Researcher: The target is a bacterial ferritin/DPS domain-containing protein: MATKTIAQELSAENSPDSPIVASLRRQVANAFVLYANYKHYHWQTYGPLFRDLHKLFDKFADAVLDSLDPLAERVRMIGQDPPAHPIETMDIASVSAAASHLSPHDMLQEANRNELVVVKEMRQAARLADEHGDPGTVDLFSRLVQIHEKHEWWLRDMLRKRDGLCT

The starting minibinder is: SRTEETIAGMNEDQKEAMHLLALFMLQYFRRKLKKAGDSEEIQRKIAAIEEKYEEVYEVMKKNGFIDDVRHFKAEVAAEDQ

A model of the two together, with the target as the first chain:
């Protein structure tokens, strides 16, 4: 059986039904939703850790925002369009939009769950891109997943039941 | 419309999330397009995006979520500062 040429492989990857395109589009959508979530938490946080959380959520928002161009441009490089309408974006996203009126603790929990979703999906997408001979997309997800791995680590450690300050 | 049906089916948390998402996506695309230049093609792309988002604003207002479409547009315009 004849092996697909590079041109045939690139044509299949240009399809809107391509699983690589779908993965990239979903992570563009997730980045938009996560950015909105972190800005929401940034504005809504309160309590004795306010200053720390206010700054942390803004820093996390900035890191997620910075991932948007690389993701969206990769979709464009493959010959497809990233999501650009909020209804489509909310529908595509696999992370949850921030619930209103959460306590700061519940904000951290929600953010941690969402970061775990993104980590899992980006790891899977990198494996899929490797299977399809797409080293550019492997490299992109390998770099970007580290942002979310760091966010997950910080959120997890902030959620520890013992704070380490007092017995 | 499809937009109306989608928004009408949302609970209060989902409507707030949609509002914030729409605001930040519009701000993102406006900034990105303005950085690309000020050509006639760029201005047409900005107008097209604003028109699509205006539909979302009007539908949210119809469903009682946003009291003033001008307030939403003013928030977007202030981010250009």
């Amino acid at each position: 059986m004849a092996t697909k040429t590079i041109a045939q492989e690139l044509s299949a990857e240009n399809s809107p039904d391509s699983p690589i395109v779908a993965s990239l589009r979903r992570q563009v959508a997730n980045a938009f939703v996560l950015y909105a979530n972190y800005k929401h938490y940034h504005w809504q946080t309160y309590g004795p850790l306010f200053r720390d959380l206010h700054k942390l959520f803004d820093k996390f928002a900035d890191a997620v925002l910075d991932s948007l161009d690389p993701l969206a441009e990769r979709v464009r490089m493959i010959g497809q369009d990233p999501p650009a309408h909020p209804i489509e974006t909310m529908d595509i996203a696999s992370v949850s939009a921030a619930a209103s009126h959460l306590s700061p603790h519940d904000m951290l929990q929600e953010a941690n769950r969402n970061e775990l979703v993104v980590v899992k999906e980006m790891r899977q997408a990198a494996r899929l891109a490797d299977e399809h001979g797409d080293p550019g997309t492997v490299d992109l997800f390998s770099r970007l997943v580290q942002i979310h791995e760091k966010h997950e680590w910080w959120l997890r450690d902030m959620l520890r039941k013992r704070d380490g300050l007092c017995t | 419309s499809r937009t109306e049906e989608t928004i009408a089916g949302m609970n209060e948390d989902q409507k707030e999330a949609m509002h914030l998402l729409a605001l930040f996506m519009l701000q993102y695309f406006r900034r990105k397009l303005k950085k690309a230049g000020d050509s006639e093609e760029i201005q047409r792309k900005i107008a097209a995006i604003e028109e699509k988002y205006e539909e979302v604003y009007e539908v949210m207002k119809k469903n009682g979520f946003i009291d003033d479409v001008r307030h939403f547009k003013a928030e977007v315009a202030a981010e250009d500062q």

Modeller: All structures and outcomes here are computed, not measured.

Researcher: The first mutant combines T6W, Y28W and F29L. Binder T6 touches target I87, Y28 meets F32, L65 and L68 and hydrogen-bonds to D69, and F29 touches F32 and A84. What is the predicted net effect on binding?

Modeller: A large loss, so the start remains the reference. W6 still touches target I87 and W28 keeps the D69 bond, but W28 loses L65, L29 leaves the interface, and binder Y53 releases target A84 and P86. Poorer packing may be responsible, though no mutation is isolated.

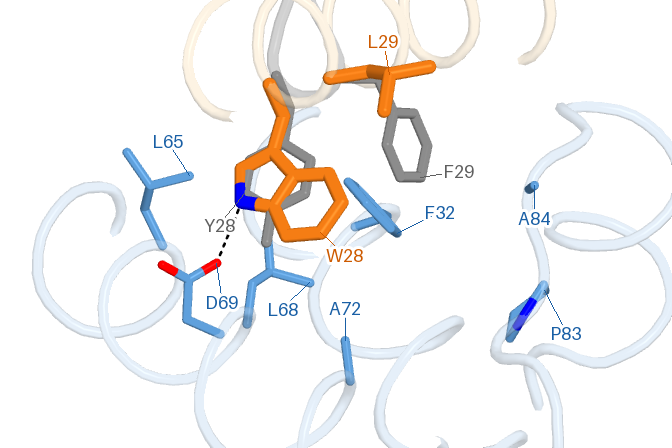
Y28W and F29L near target F32, D69 and A84, with old side chains gray, new ones orange and target residues blue. In every panel, a dashed line is a polar contact in that particular model; the text counts only contacts that most of the models share.

Researcher: Next come E16T, L21I and M25Y. Binder E16 hydrogen-bonds to target S100, while L21 and M25 cover the hydrophobic patch around F32, P86 and T89. Is affinity expected to increase?

Modeller: No, little change is expected. T16 loses target S100 and I21 loses F32 and P86, while Y25 hydrogen-bonds to the backbone of P83, A84 and H85. Gains and losses may cancel.

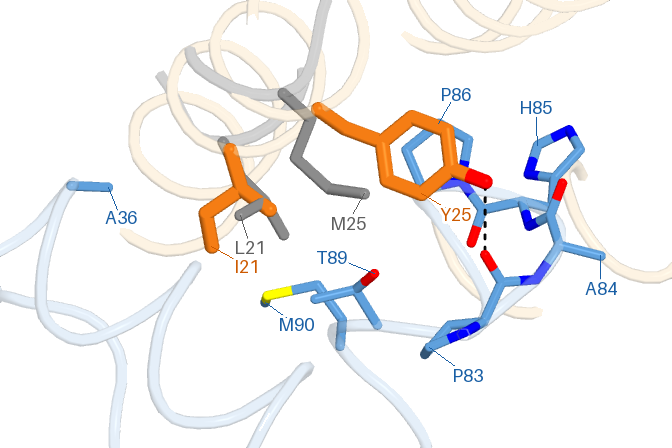
M25Y and L21I near target P83, A84, H85 and M90.

Researcher: Binder M18 rests against target P86, I87 and M90. Is M18F a predicted improvement?

Modeller: No, it's on par. F18 touches the same residues, suggesting that either hydrophobic side chain serves.

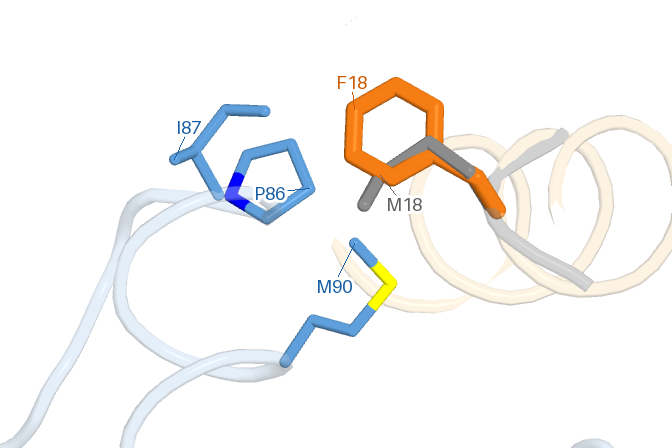
M18F beside target P86, I87 and M90.

Researcher: Binder R70, in the fourth helix, has no lasting target contact. Does the R70E mutant retain less predicted affinity?

Modeller: No, it holds more and becomes the reference. E70 makes no lasting contact either, so contacts don't explain the gain. Reversing the charge might affect longer-range electrostatics or the binder's own helices.

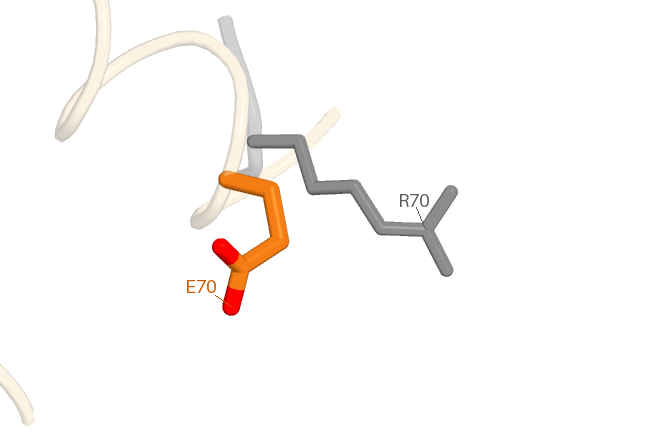
R70E, with no target residue close enough to be drawn.

Researcher: Now D13S, M18F and F29Q. Binder D13 hydrogen-bonds to target S100, M18 meets P86, I87 and M90, and F29 touches F32 and A84. Is this a predicted upgrade?

Modeller: Yes, and all three join R70E in the reference. S13 bonds to target S100, including its backbone, F18 keeps the methionine's partners, and Q29 only grazes A84. Binder Y53 loses its contacts, but R31 gains a hydrogen bond to target Y35, and binder L20 and H71 reach target W43. M18F was neutral alone, so the other mutations or the combination probably matter.

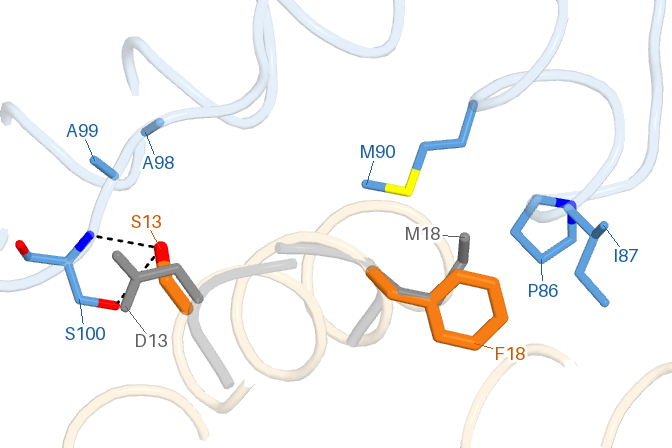
M18F and D13S near target P86, I87, M90 and S100.

Researcher: Consider F18Y, D68M and H71W. Binder F18 sits on target P86, I87 and M90, D68 skims H40, W43 and Q44, and H71 touches W43. What net effect is predicted?

Modeller: Essentially none, so the reference stays. Y18 keeps the same partners, M68 settles against target H40 and W43, and W71 touches W43 and Q44. Binder T3 loses target I87. The added bulk seems tolerated but unrewarded.

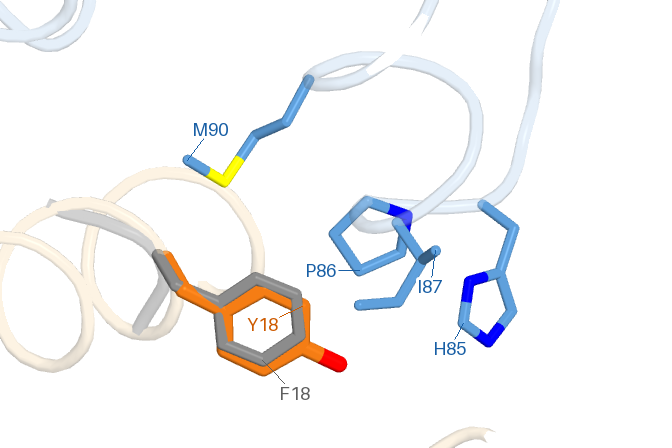
F18Y beside target P86, I87 and M90.

Researcher: Binder F24 lies against target Y35, A36, K39 and W43. Is F24L expected to increase affinity?

Modeller: No real change is expected. L24 loses only target W43, which binder D68 and F72 now contact, perhaps compensating. An aromatic ring appears unnecessary here.

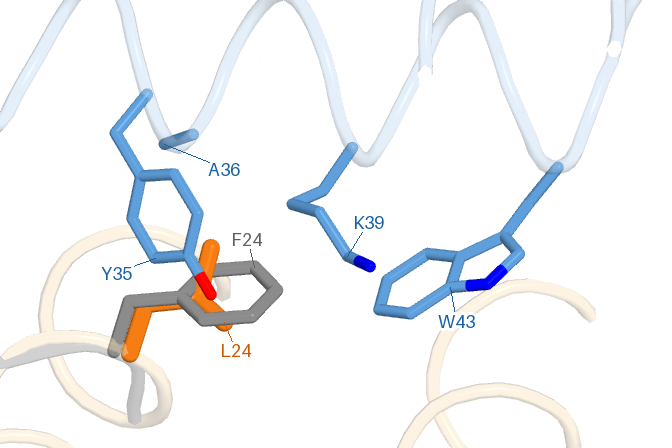
F24L among target Y35, A36, K39 and W43.

Researcher: Binder Y28 touches target F32 and L68 and hydrogen-bonds to D69. Does Y28S improve predicted binding?

Modeller: No, it's a large step backward. S28 keeps only target F32, and binder R31 loses its bond to target Y35. Serine has a hydroxyl too, but is probably too short to fill the space or reach D69.

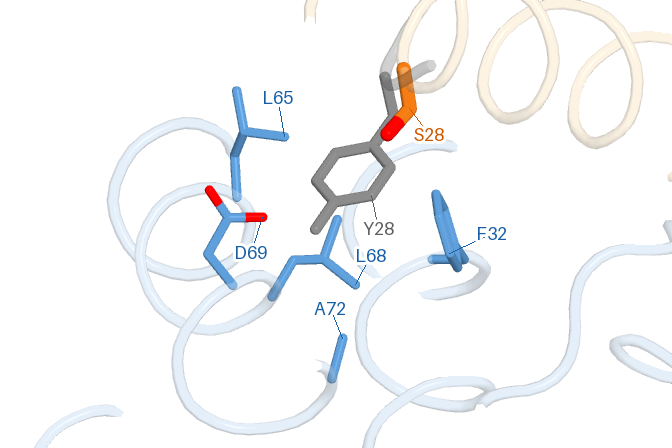
Y28S near target F32, L68 and D69.

Researcher: Next are Q14E, A17Y and Q29N. Binder Q14 has no lasting contact, A17 lightly brushes target M90, A97 and A98, and Q29 grazes A84. Does this mutant retain less predicted affinity?

Modeller: Yes, much less. E14 and N29 remain peripheral, while Y17 gains contacts, including hydrogen bonds to target N37 and the V33 backbone. However, binder S13 loses its bond to the target S100 backbone, and binder E16 and R31 lose their hydrogen bonds. The bulky tyrosine may displace its neighbours, though it isn't tested alone.

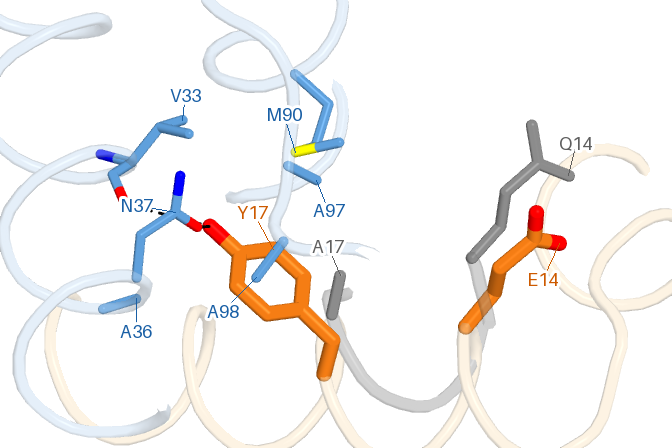
A17Y and Q14E with target V33, N37, A97 and A98.

Researcher: What about E16L, Y28E and K32I? Binder E16 bonds to target S100, Y28 meets F32, L68 and D69, and K32 forms a salt bridge with D69. Is it a predicted upgrade?

Modeller: No, a large downgrade. L16 trades target S100 for H40, I32 loses contact, and E28 keeps F32 but puts a negative charge near D69. That acidic residue thus loses its partners and probably meets repulsion, although the mutations' shares can't be separated.

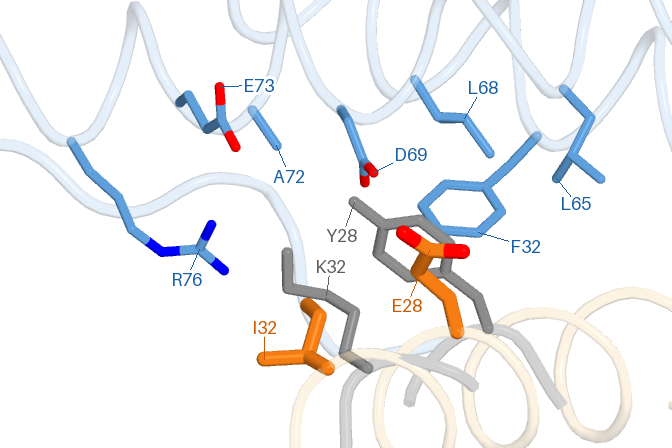
Y28E and K32I near target F32, D69 and E73.

Researcher: Another mutant has E16Q, K32N and H71D, where the binder residues engage target S100, D69 and W43, respectively. What is the predicted net effect?

Modeller: A loss. Q16 and N32 give up the hydrogen bond and salt bridge for glancing contacts. D71 still touches target W43, but binder F24 moves from target A36, K39 and W43 to F32, L65 and L68. Both the lost polar bonds and the repacking may contribute.

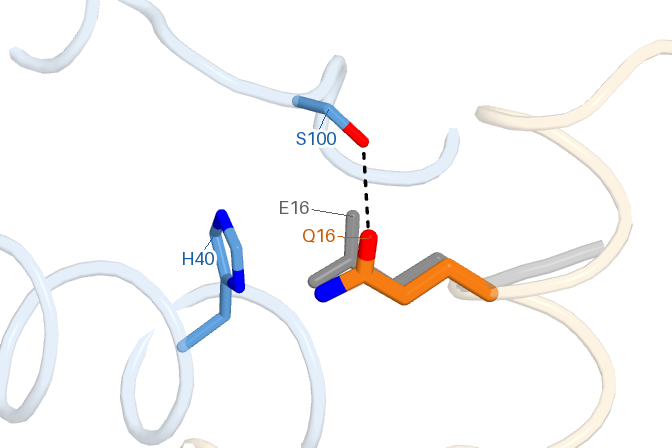
E16Q near target H40 and S100.

Researcher: Binder H71 rests on target W43. Is H71E alone expected to increase affinity?

Modeller: No, a decrease is expected. E71 still touches target W43, but binder L20 and F24 lose it, and R31 no longer bonds to target Y35. A carboxylate probably suits the tryptophan's surface less than a ring does, which fits the earlier mutants containing H71W and H71D.

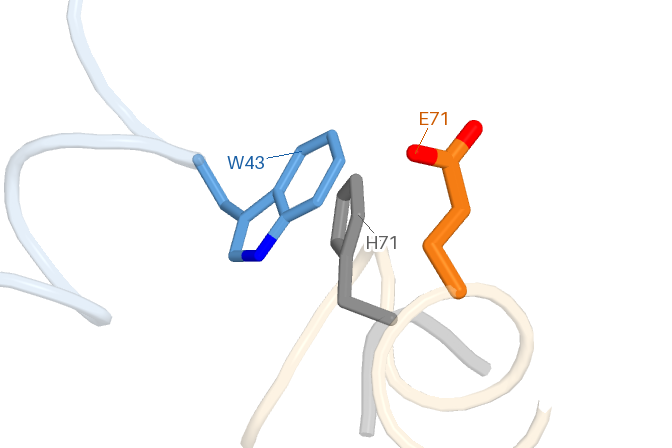
H71E beside target W43.

Researcher: Take M10W, H71L and E75Y. Binder M10 grazes target M90, H71 and E75 touch W43, and E75 forms a salt bridge with K39. Is this a predicted improvement?

Modeller: No, it's a step backward. W10 meets target M90 as binder F18 loses it, and L71 stays on target W43. Y75 takes over from binder R31 in bonding to target Y35, but cannot form the salt bridge. Losing that charge pair or the ring at 71 could explain the decline.

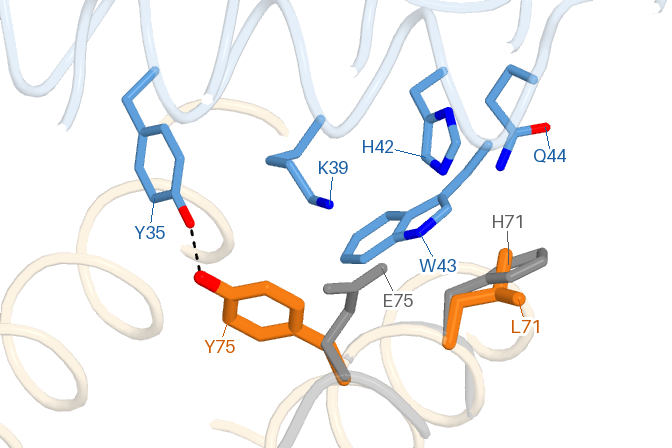
E75Y and H71L near target Y35, K39 and W43.

Researcher: Now F18E, F24G and F72L. Binder F18 covers target P86, I87 and M90, F24 covers Y35, A36, K39 and W43, and F72 skims W43. Is less affinity retained in the model?

Modeller: Yes, far less. E18 and G24 make only faint contacts, L72 makes none that last, and the binder shifts on the target. Stripping hydrophobic cover from separate patches is a likely cause, and glycine may also loosen the helix.

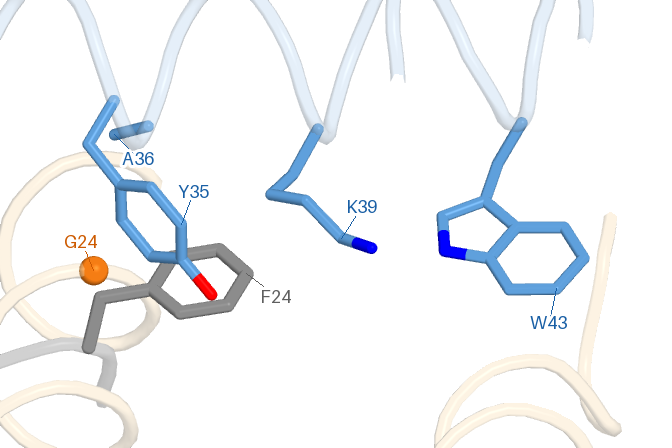
F24G near target Y35, A36, K39 and W43.

Researcher: Binder Y28 sits against target F32 and L68, bonded to D69. Is Y28R a predicted upgrade?

Modeller: No, it's a downgrade, though milder than Y28S. R28 keeps target F32 and forms a salt bridge with D69, but loses L68, and binder L20, L21 and R31 also shed contacts. The charge pair apparently cannot replace the tyrosine's fit.

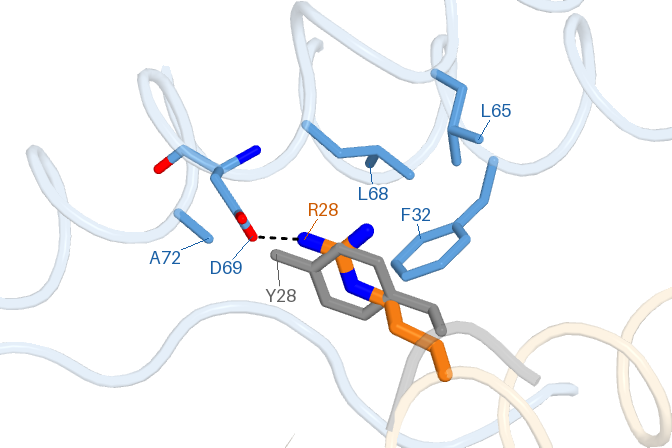
Y28R near target F32, L68 and D69.

Researcher: Which design is best overall?

Modeller: The one carrying D13S, M18F, F29Q and R70E, predicted to bind far better than the start, with a confidently modelled interface: SRTEETIAGMNESQKEAFHLLALFMLQYQRRKLKKAGDSEEIQRKIAAIEEKYEEVYEVMKKNGFIDDVEHFKAEVAAEDQ

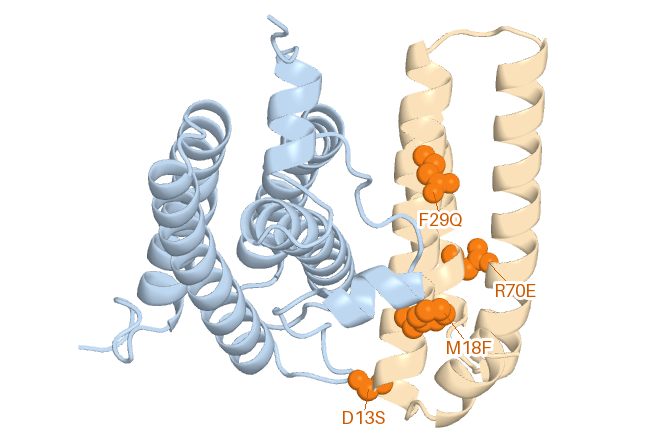
The final complex, with the target pale blue, the binder pale orange and changed side chains as orange spheres.

Researcher: What does this target want from a binder?

Modeller: The predictions favor a hydrophobic face on the binder's second helix, edged with polar partners. Binder position 18 accepts methionine or an aromatic against target P86, I87 and M90. Binder L21 and M25 cover the patch around target F32 and T89, and position 24 takes phenylalanine or leucine beside target Y35 and A36. Tyrosine is preferred at binder position 28, where it combines packing with a bond to target D69.

Around that face, the best design pairs binder S13 and E16 with target S100, R31 with Y35, K32 with D69, and E75 with K39, though these bonds aren't tested singly. The predictions also favor a ring at binder position 71 against target W43, and glutamate over arginine at 70.

They disfavor serine or arginine at binder position 28 and glutamate at 71. Combined mutations also caution against acid near target D69, bulk at binder position 17, and stripping the hydrophobic side chains from 18 and 24. Extra contacts offer little predicted benefit when they displace existing ones.